Target, an ATP-dependent DNA helicase from an unclassified Synechococcus (possibly one domain of it): MMDRVLRQLANWPMSKVDLSRGLGQKTVSGQLNKVIRLLLADGSIGYTIPAKPRSRLQRYRLTDKGRGAVRQRRNMDASREETP
Starting binder, a nanobody: QVQLQESGGGLVQAGGSLRLSCAASGSISSGDTLGWYRQAPGKQRELVAVIVSGETDYADSVKGRFTISRDNAKNTVYLQMDSLRPEDTAVYYCNALLSRYYDADYWGQGTQVTVSS

Residues are counted sequentially along each chain shown. Nothing here is measured: structures and binding outcomes alike are computational predictions.

The target site combines nonpolar surface (W12, P13, I49, P50, L57, L62) with many positive charges (K52, R56, R59, R61, R67) and one acid, D64. In the starting model, the binder's CDR2 supplies two acids: E55 pairs with target R56, and D57 with target K52. V50 sits against target I49, and V52 against target L57. In CDR3, L97 covers target T48 and R61, Y102 lies near target R61 and T63, and D103 sits close to target D64, acid facing acid. Each mutant below is compared with the parent, the best design so far.

**Mutant 1: V50L/D57Y**

We are tempted to drop V50L/D57Y, two CDR2 substitutions, from the panel. Would that mean missing a better binder?

Result: No, drop it; predicted binding declines, and the starting design remains the parent. In the parent, V50 touches target I49, while D57 forms a salt bridge with target K52 and a hydrogen bond to target S55. The mutant's pose is too uncertain to read new contacts. One likely factor is that tyrosine has no negative charge to offer K52, though V50L may share the blame.

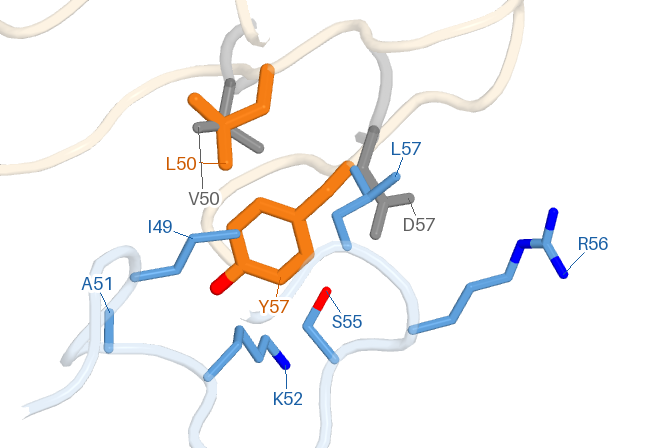
V50L/D57Y beside target I49, K52, S55 and L57, with old side chains gray, new ones orange and target residues blue. Throughout, dashed lines are the polar contacts of just the one model drawn; some don't hold up in repeat predictions, and the text doesn't count them.

**Mutant 2: E55M/T56D/Y101E**

How does E55M/T56D/Y101E, with two substitutions in CDR2 and one in CDR3, compare with the parent in affinity for the target?

Result: It is predicted to match the parent closely, so the parent stays. M55 still covers target L57 but loses E55's salt bridge with target R56. D56 forms a salt bridge with that same arginine and keeps the backbone hydrogen bond T56 made. Position 101 has no steady contact either way. Perhaps the acid has simply moved one residue along, leaving the charge pairing roughly balanced.

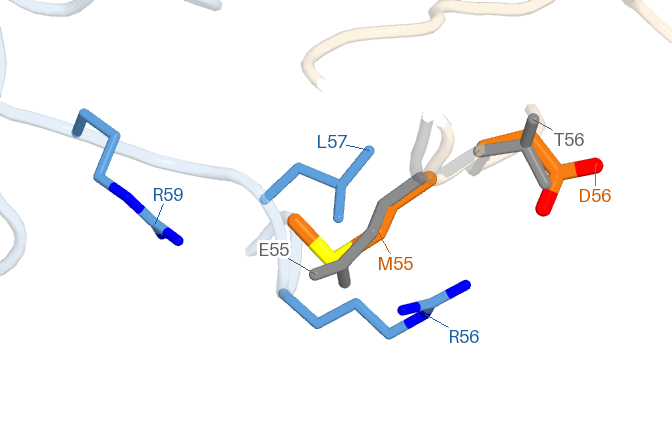
E55M and T56D beside target R56, L57 and R59.

**Mutant 3: Y102Q/D103T/D105Y**

Does Y102Q/D103T/D105Y, all in CDR3, represent an improvement in binding to the target?

Result: Yes, a large predicted improvement, and it becomes the parent. The side chain of Q102 hydrogen-bonds to the backbone of target L9 and L62 and lies against W12 and P13. T103 hydrogen-bonds to target D64, where D103 had placed a like charge. Y105, replacing an aspartate without steady contact, reaches the backbone of target Y47, touches T48 and P50, and hydrogen-bonds to R61. Removing the repulsion at D64 probably helps, but the three substitutions cannot be separated.

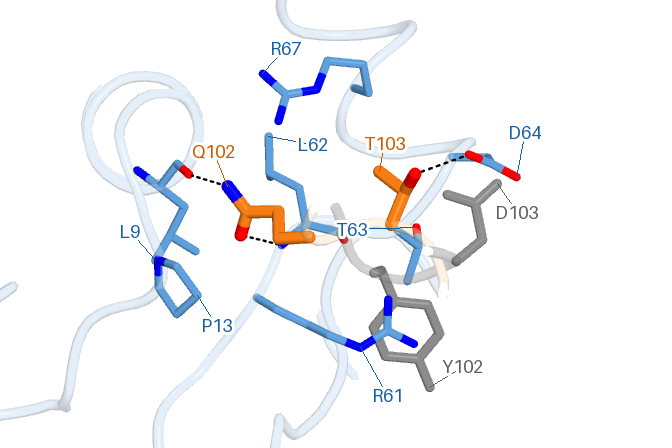
Y102Q and D103T beside target L9, P13, R61, L62 and D64, with the old binder laid onto the new pose.

**Mutant 4: V52Y/T103G**

Does V52Y/T103G, one substitution in CDR2 and one in CDR3, bind the target more tightly than the parent does?

Result: No, far less tightly, according to the prediction; the parent is kept. V52 had covered target L57, and T103 had touched target T63 and D64 while hydrogen-bonding to D64. The mutant has no reliable pose, so its contacts stay unknown. Glycine has no side chain with which to replace threonine's hydrogen bond, which may account for part of the loss.

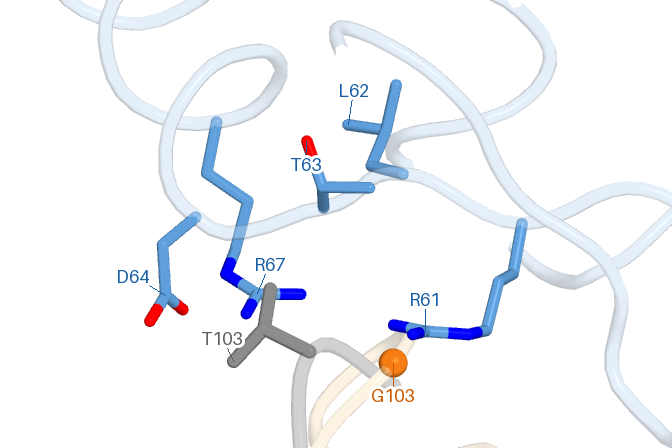
T103G beside target R61, T63, D64 and R67.

**Mutant 5: V52L/L97V**

Label V52L/L97V, a CDR2 and a CDR3 substitution, as gain, loss or neutral with respect to binding.

Result: A predicted gain, and the new parent. L52 rests on target R59 where V52 had met L57. V97 keeps contact with target T48 but gives up R61. Nearby, framework L47 gains target I49, while D57 keeps its salt bridge with K52 but packs against it less. These modest exchanges do not clearly explain the gain.

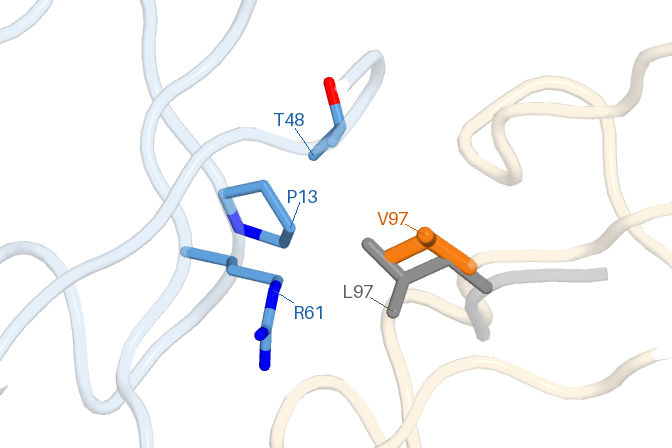
L97V beside target P13, T48 and R61.

**Mutant 6: L52Y/Q102N/Y105E**

After L52Y/Q102N/Y105E, one substitution in CDR2 and two in CDR3, does the binder bind the target more or less avidly?

Result: Far less avidly, the model predicts, so the parent stands. At stake are L52's contact with target R59, Q102's hydrogen bonds to the backbone of L9 and L62, and Y105's contacts with Y47, T48, P50 and R61. No dependable pose shows what replaces them. Asparagine is shorter than glutamine and may not span the same distance, but the other two substitutions could matter as much.

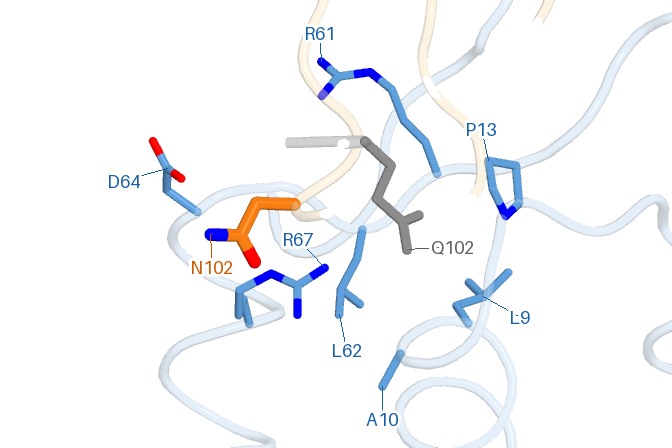
Q102N beside target L9, P13, R61 and L62, with the mutant laid onto the earlier design's pose.

**Mutant 7: L52F/Y58R/S99T/Y105E**

Suppose we drop L52F/Y58R/S99T/Y105E, two substitutions in CDR2 and two in CDR3. Would we miss a better binder?

Result: No; predicted binding falls sharply, and the parent is retained. F52 keeps target R59 and adds P13, R58 preserves the backbone hydrogen bond to K52, and T99 gains a backbone hydrogen bond to R67. E105, however, has no steady contact, and the whole pose shifts, costing V97 its contact with T48. Glutamate lacks the aromatic ring Y105 lays on this surface, a plausible cause of some of the loss.

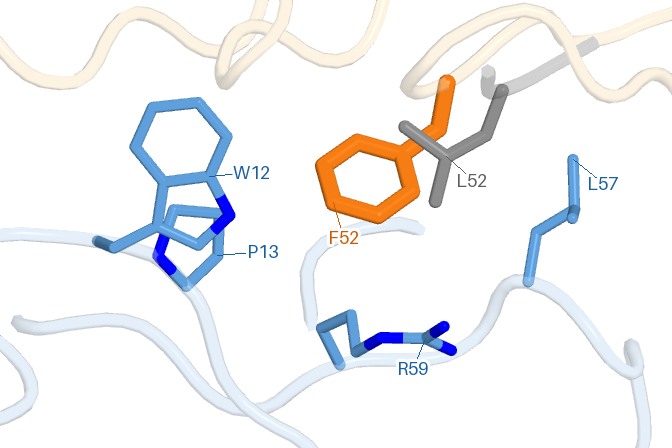
L52F beside target W12, P13, L57 and R59.

**Mutant 8: L34I/S99K/Y101D/Q102Y**

How does L34I/S99K/Y101D/Q102Y, one substitution in CDR1 and three in CDR3, compare with the parent in affinity?

Result: It is predicted to outperform the parent and takes its place. K99 lies against target W12, which S99 only grazed. Y102 covers target A10, W12, P13 and L62, and its side chain hydrogen-bonds to the backbone of A10 instead of L9 and L62. Positions 34 and 101 show no steady contact before or after. The larger side chains at 99 and 102 may cover the nonpolar patch more fully.

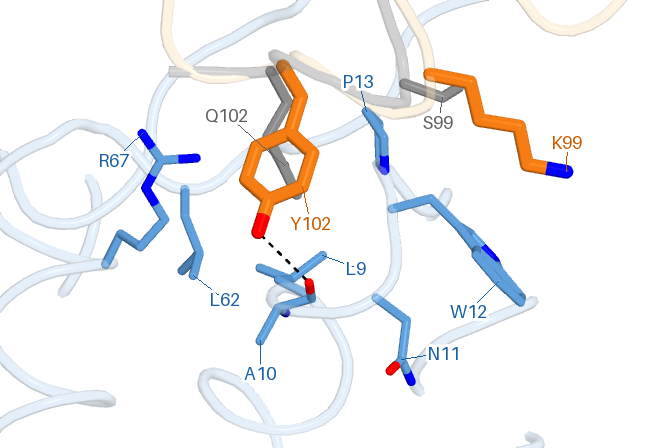
S99K and Q102Y beside target L9, A10, W12, P13 and L62.

**Mutant 9: D57Y/K99I**

Does D57Y/K99I, a CDR2 and a CDR3 substitution, represent an improvement in binding?

Result: No, a large predicted regression, and the parent remains. Y57 still touches target K52 and L57 but loses D57's salt bridge with K52 and hydrogen bond to S55. I99 only skims target W12 and P13, and Y58 loses its backbone hydrogen bond to K52. Contact without charge seems a poor substitute for the aspartate, though K99I may add to the damage.

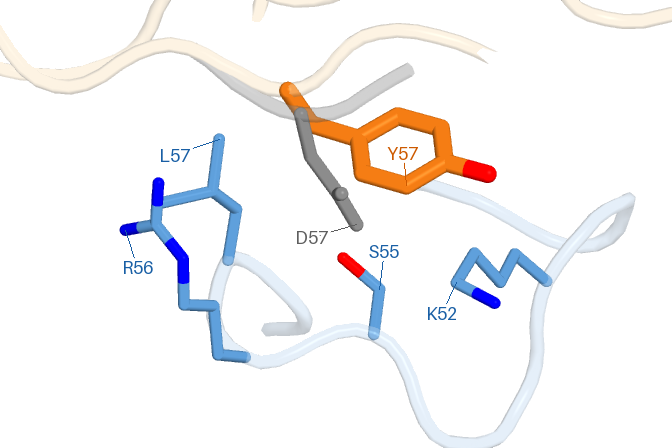
D57Y beside target K52, S55, R56 and L57.

**Mutant 10: V50H/L52W/D57Q**

Does V50H/L52W/D57Q, entirely within CDR2, bind the target more tightly than the parent?

Result: No, far less tightly by prediction; the parent carries on. V50 had met target I49, L52 had met R59, and D57 had paired with K52. The mutant yields no trustworthy pose. Glutamine is polar but uncharged, so it cannot restore the salt bridge; how much each of the three costs remains open.

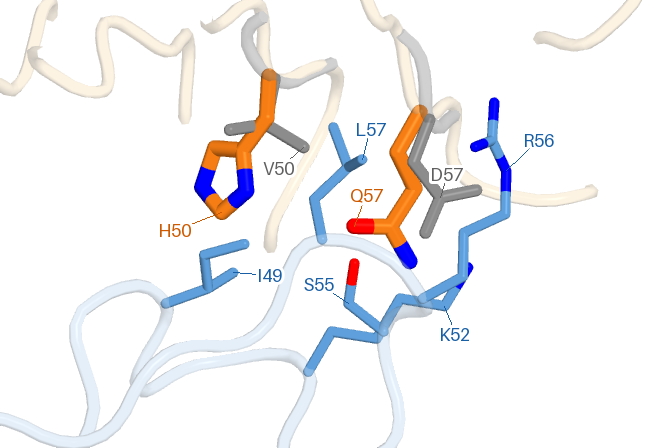
V50H and D57Q beside target I49, K52, S55 and L57, with the mutant laid onto the earlier design's pose.

**Mutant 11: L52V/Y102Q**

Label L52V/Y102Q, which returns CDR2 and CDR3 positions to earlier residues, as gain, loss or neutral.

Result: A large predicted loss, leaving the parent in place. V52 goes back to target L57 instead of R59. Q102 recovers its hydrogen bonds to the backbone of L9 and L62 but gives up A10. Contacts remain plentiful, so they do not explain the size of the drop; the loss of tyrosine's aromatic surface may contribute.

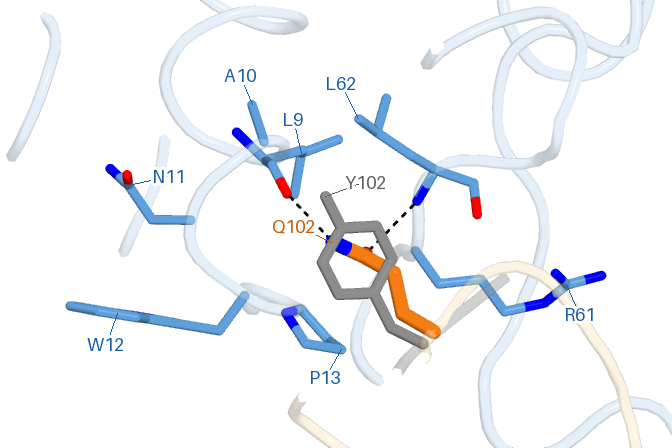
Y102Q beside target L9, A10, W12, P13 and L62.

**Mutant 12: K99S/Y102N/A104P/Y105E**

After K99S/Y102N/A104P/Y105E, all in CDR3, does the binder bind more or less avidly?

Result: Much less avidly, it is predicted, and the parent holds. K99 had covered target W12, Y102 had covered A10, W12, P13 and L62, and Y105 had joined Y47, P50 and R61. A104 had barely met R61. The new pose is too unsure to interpret. Proline stiffens a backbone and may disturb the loop, but three other changes accompany it.

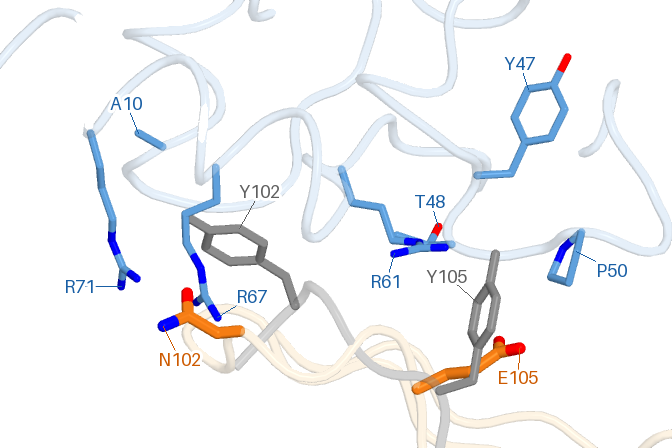
Y102N and Y105E beside target A10, Y47, P50 and R61, with the mutant laid onto the earlier design's pose.

**Mutant 13: L52Y/Y102N/T103G/Y105E**

Would leaving out L52Y/Y102N/T103G/Y105E, one substitution in CDR2 and three in CDR3, mean missing a better binder?

Result: No, leave it out; a large decline is predicted and the parent stays. Y52 touches target L57 as well as R59. N102 hydrogen-bonds to the backbone of A10 and N11 but no longer covers W12, P13 or L62. G103 keeps only the backbone hydrogen bond to R61, and E105 hardly meets R61. Smaller side chains at 102 and 103 probably leave surface uncovered.

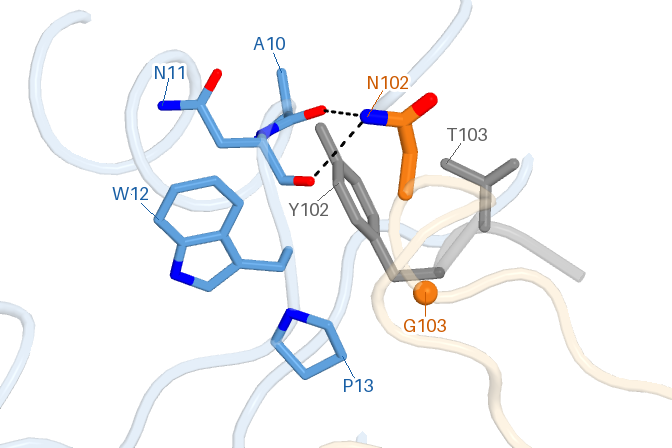
Y102N and T103G beside target A10, N11, W12 and P13, with the old binder laid onto the new pose.

**Mutant 14: V97L/K99S/Y105D**

How does V97L/K99S/Y105D, all in CDR3, compare with the parent?

Result: It falls far short in the prediction, so the parent is unchanged. L97 still sits on target T48, but S99 only brushes W12, and D105 has no steady contact where Y105 held Y47, P50 and R61. T103 also loses its backbone hydrogen bond to R61. Aspartate is probably too small to cover what tyrosine did, though the changes arrive together.

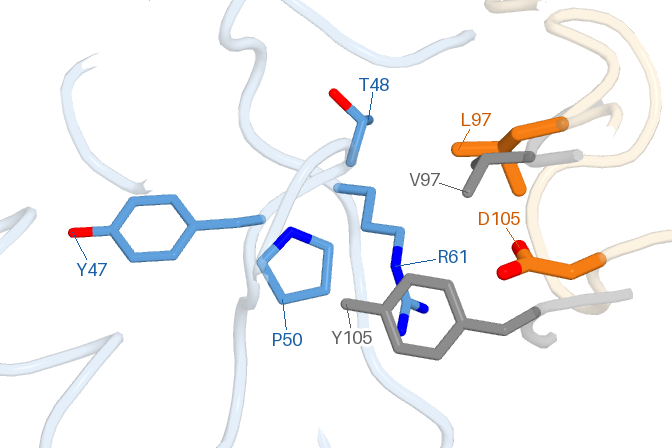
V97L and Y105D beside target Y47, T48, P50 and R61.

**Mutant 15: Y102L/T103K**

Is Y102L/T103K, a neighboring pair in CDR3, an improvement in binding?

Result: No, a large predicted regression; the parent persists. L102 still covers target A10, W12 and P13 but loses the side-chain hydrogen bond to A10's backbone. K103 gives up T103's hydrogen bonds to D64 and R67 and merely grazes R61 and R67. Lysine's positive charge may be unwelcome beside those two arginines.

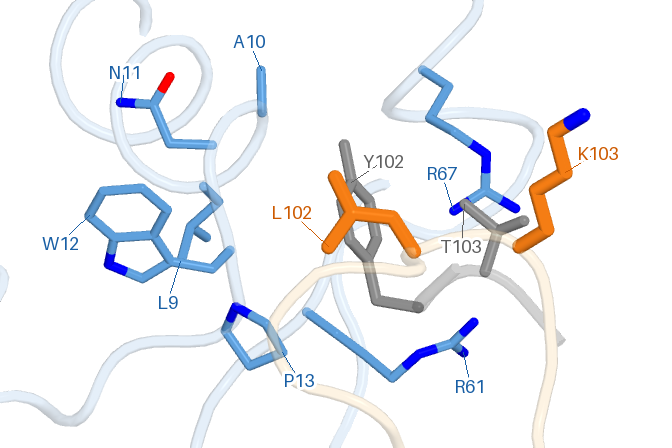
Y102L and T103K beside target A10, W12, P13, R61 and R67.

**Mutant 16: E55D/K99S**

Does E55D/K99S, a CDR2 and a CDR3 substitution, bind more tightly than the parent?

Result: No, less tightly, the prediction says, and the parent is kept. D55 still touches target L57 but loses E55's salt bridge with R56, and S99 barely meets W12. Aspartate keeps the charge on a shorter side chain, which may fall short of R56; K99S could equally contribute.

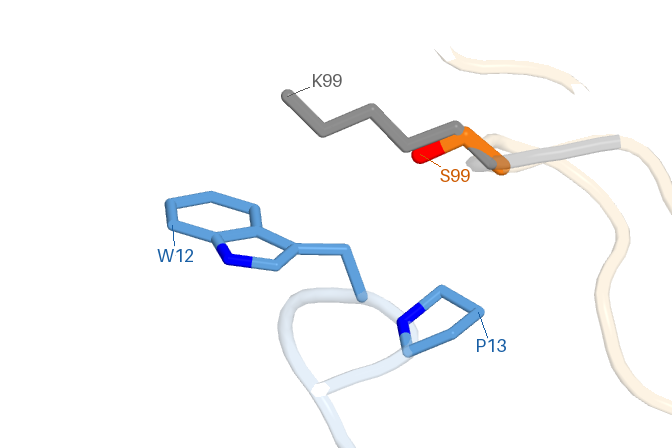
K99S beside target W12 and P13.

**Mutant 17: K99S/Y102N/T103G**

Label K99S/Y102N/T103G, three CDR3 substitutions, as gain, loss or neutral.

Result: A large predicted loss, so the parent stands. S99 scarcely reaches target W12. N102 keeps A10 but leaves W12, P13 and L62, and G103 loses contact with T63, D64 and R67. Y105 gains the backbone of T48 but loses its hydrogen bond to R61. Less side chain at all three positions likely means less cover, with no way to divide the cost.

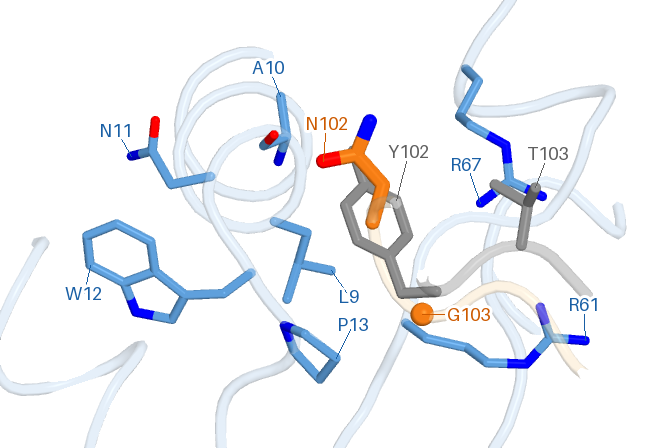
Y102N and T103G beside target A10, W12, P13, R61 and R67.

**What this target wants**

The best design overall is the mutant 8 binder, predicted to bind far better than the start: QVQLQESGGGLVQAGGSLRLSCAASGSISSGDTIGWYRQAPGKQRELVAVILSGETDYADSVKGRFTISRDNAKNTVYLQMDSLRPEDTAVYYCNAVLKRDYTAYYWGQGTQVTVSS

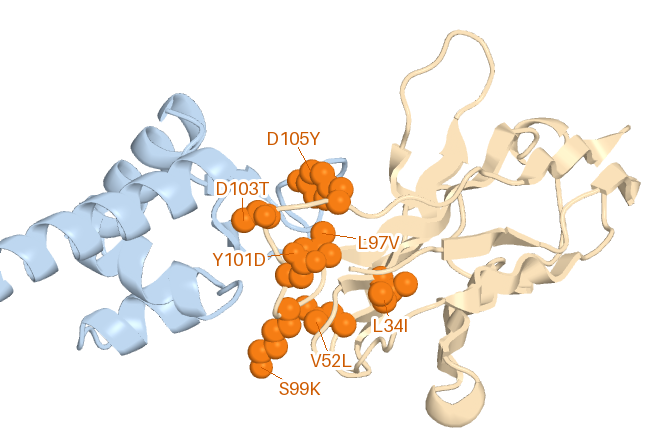
The whole final complex, with the target pale blue, the binder pale orange and the side chains that differ from the start as orange spheres.

The predictions favor acids in CDR2 facing the target's positive patch. D57, opposite K52, is the clearest case: tyrosine and glutamine there always accompany a decline. An acid should also reach R56, from position 55 or perhaps 56. Position 50 does best with valine against I49, and position 52 with leucine; valine, tyrosine, phenylalanine and tryptophan at 52 all appear in losing mutants once leucine is in place.

In CDR3, the predictions favor tyrosine at 102 over the A10, W12, P13 and L62 surface, threonine at 103 beside D64, and tyrosine at 105 reaching Y47, P50 and R61. Lysine at 99, against W12, looks useful. Best avoided are asparagine at 102, glycine or lysine at 103, and acids at 105. Every mutant combines substitutions, so these are patterns across groups, not proven effects of single residues.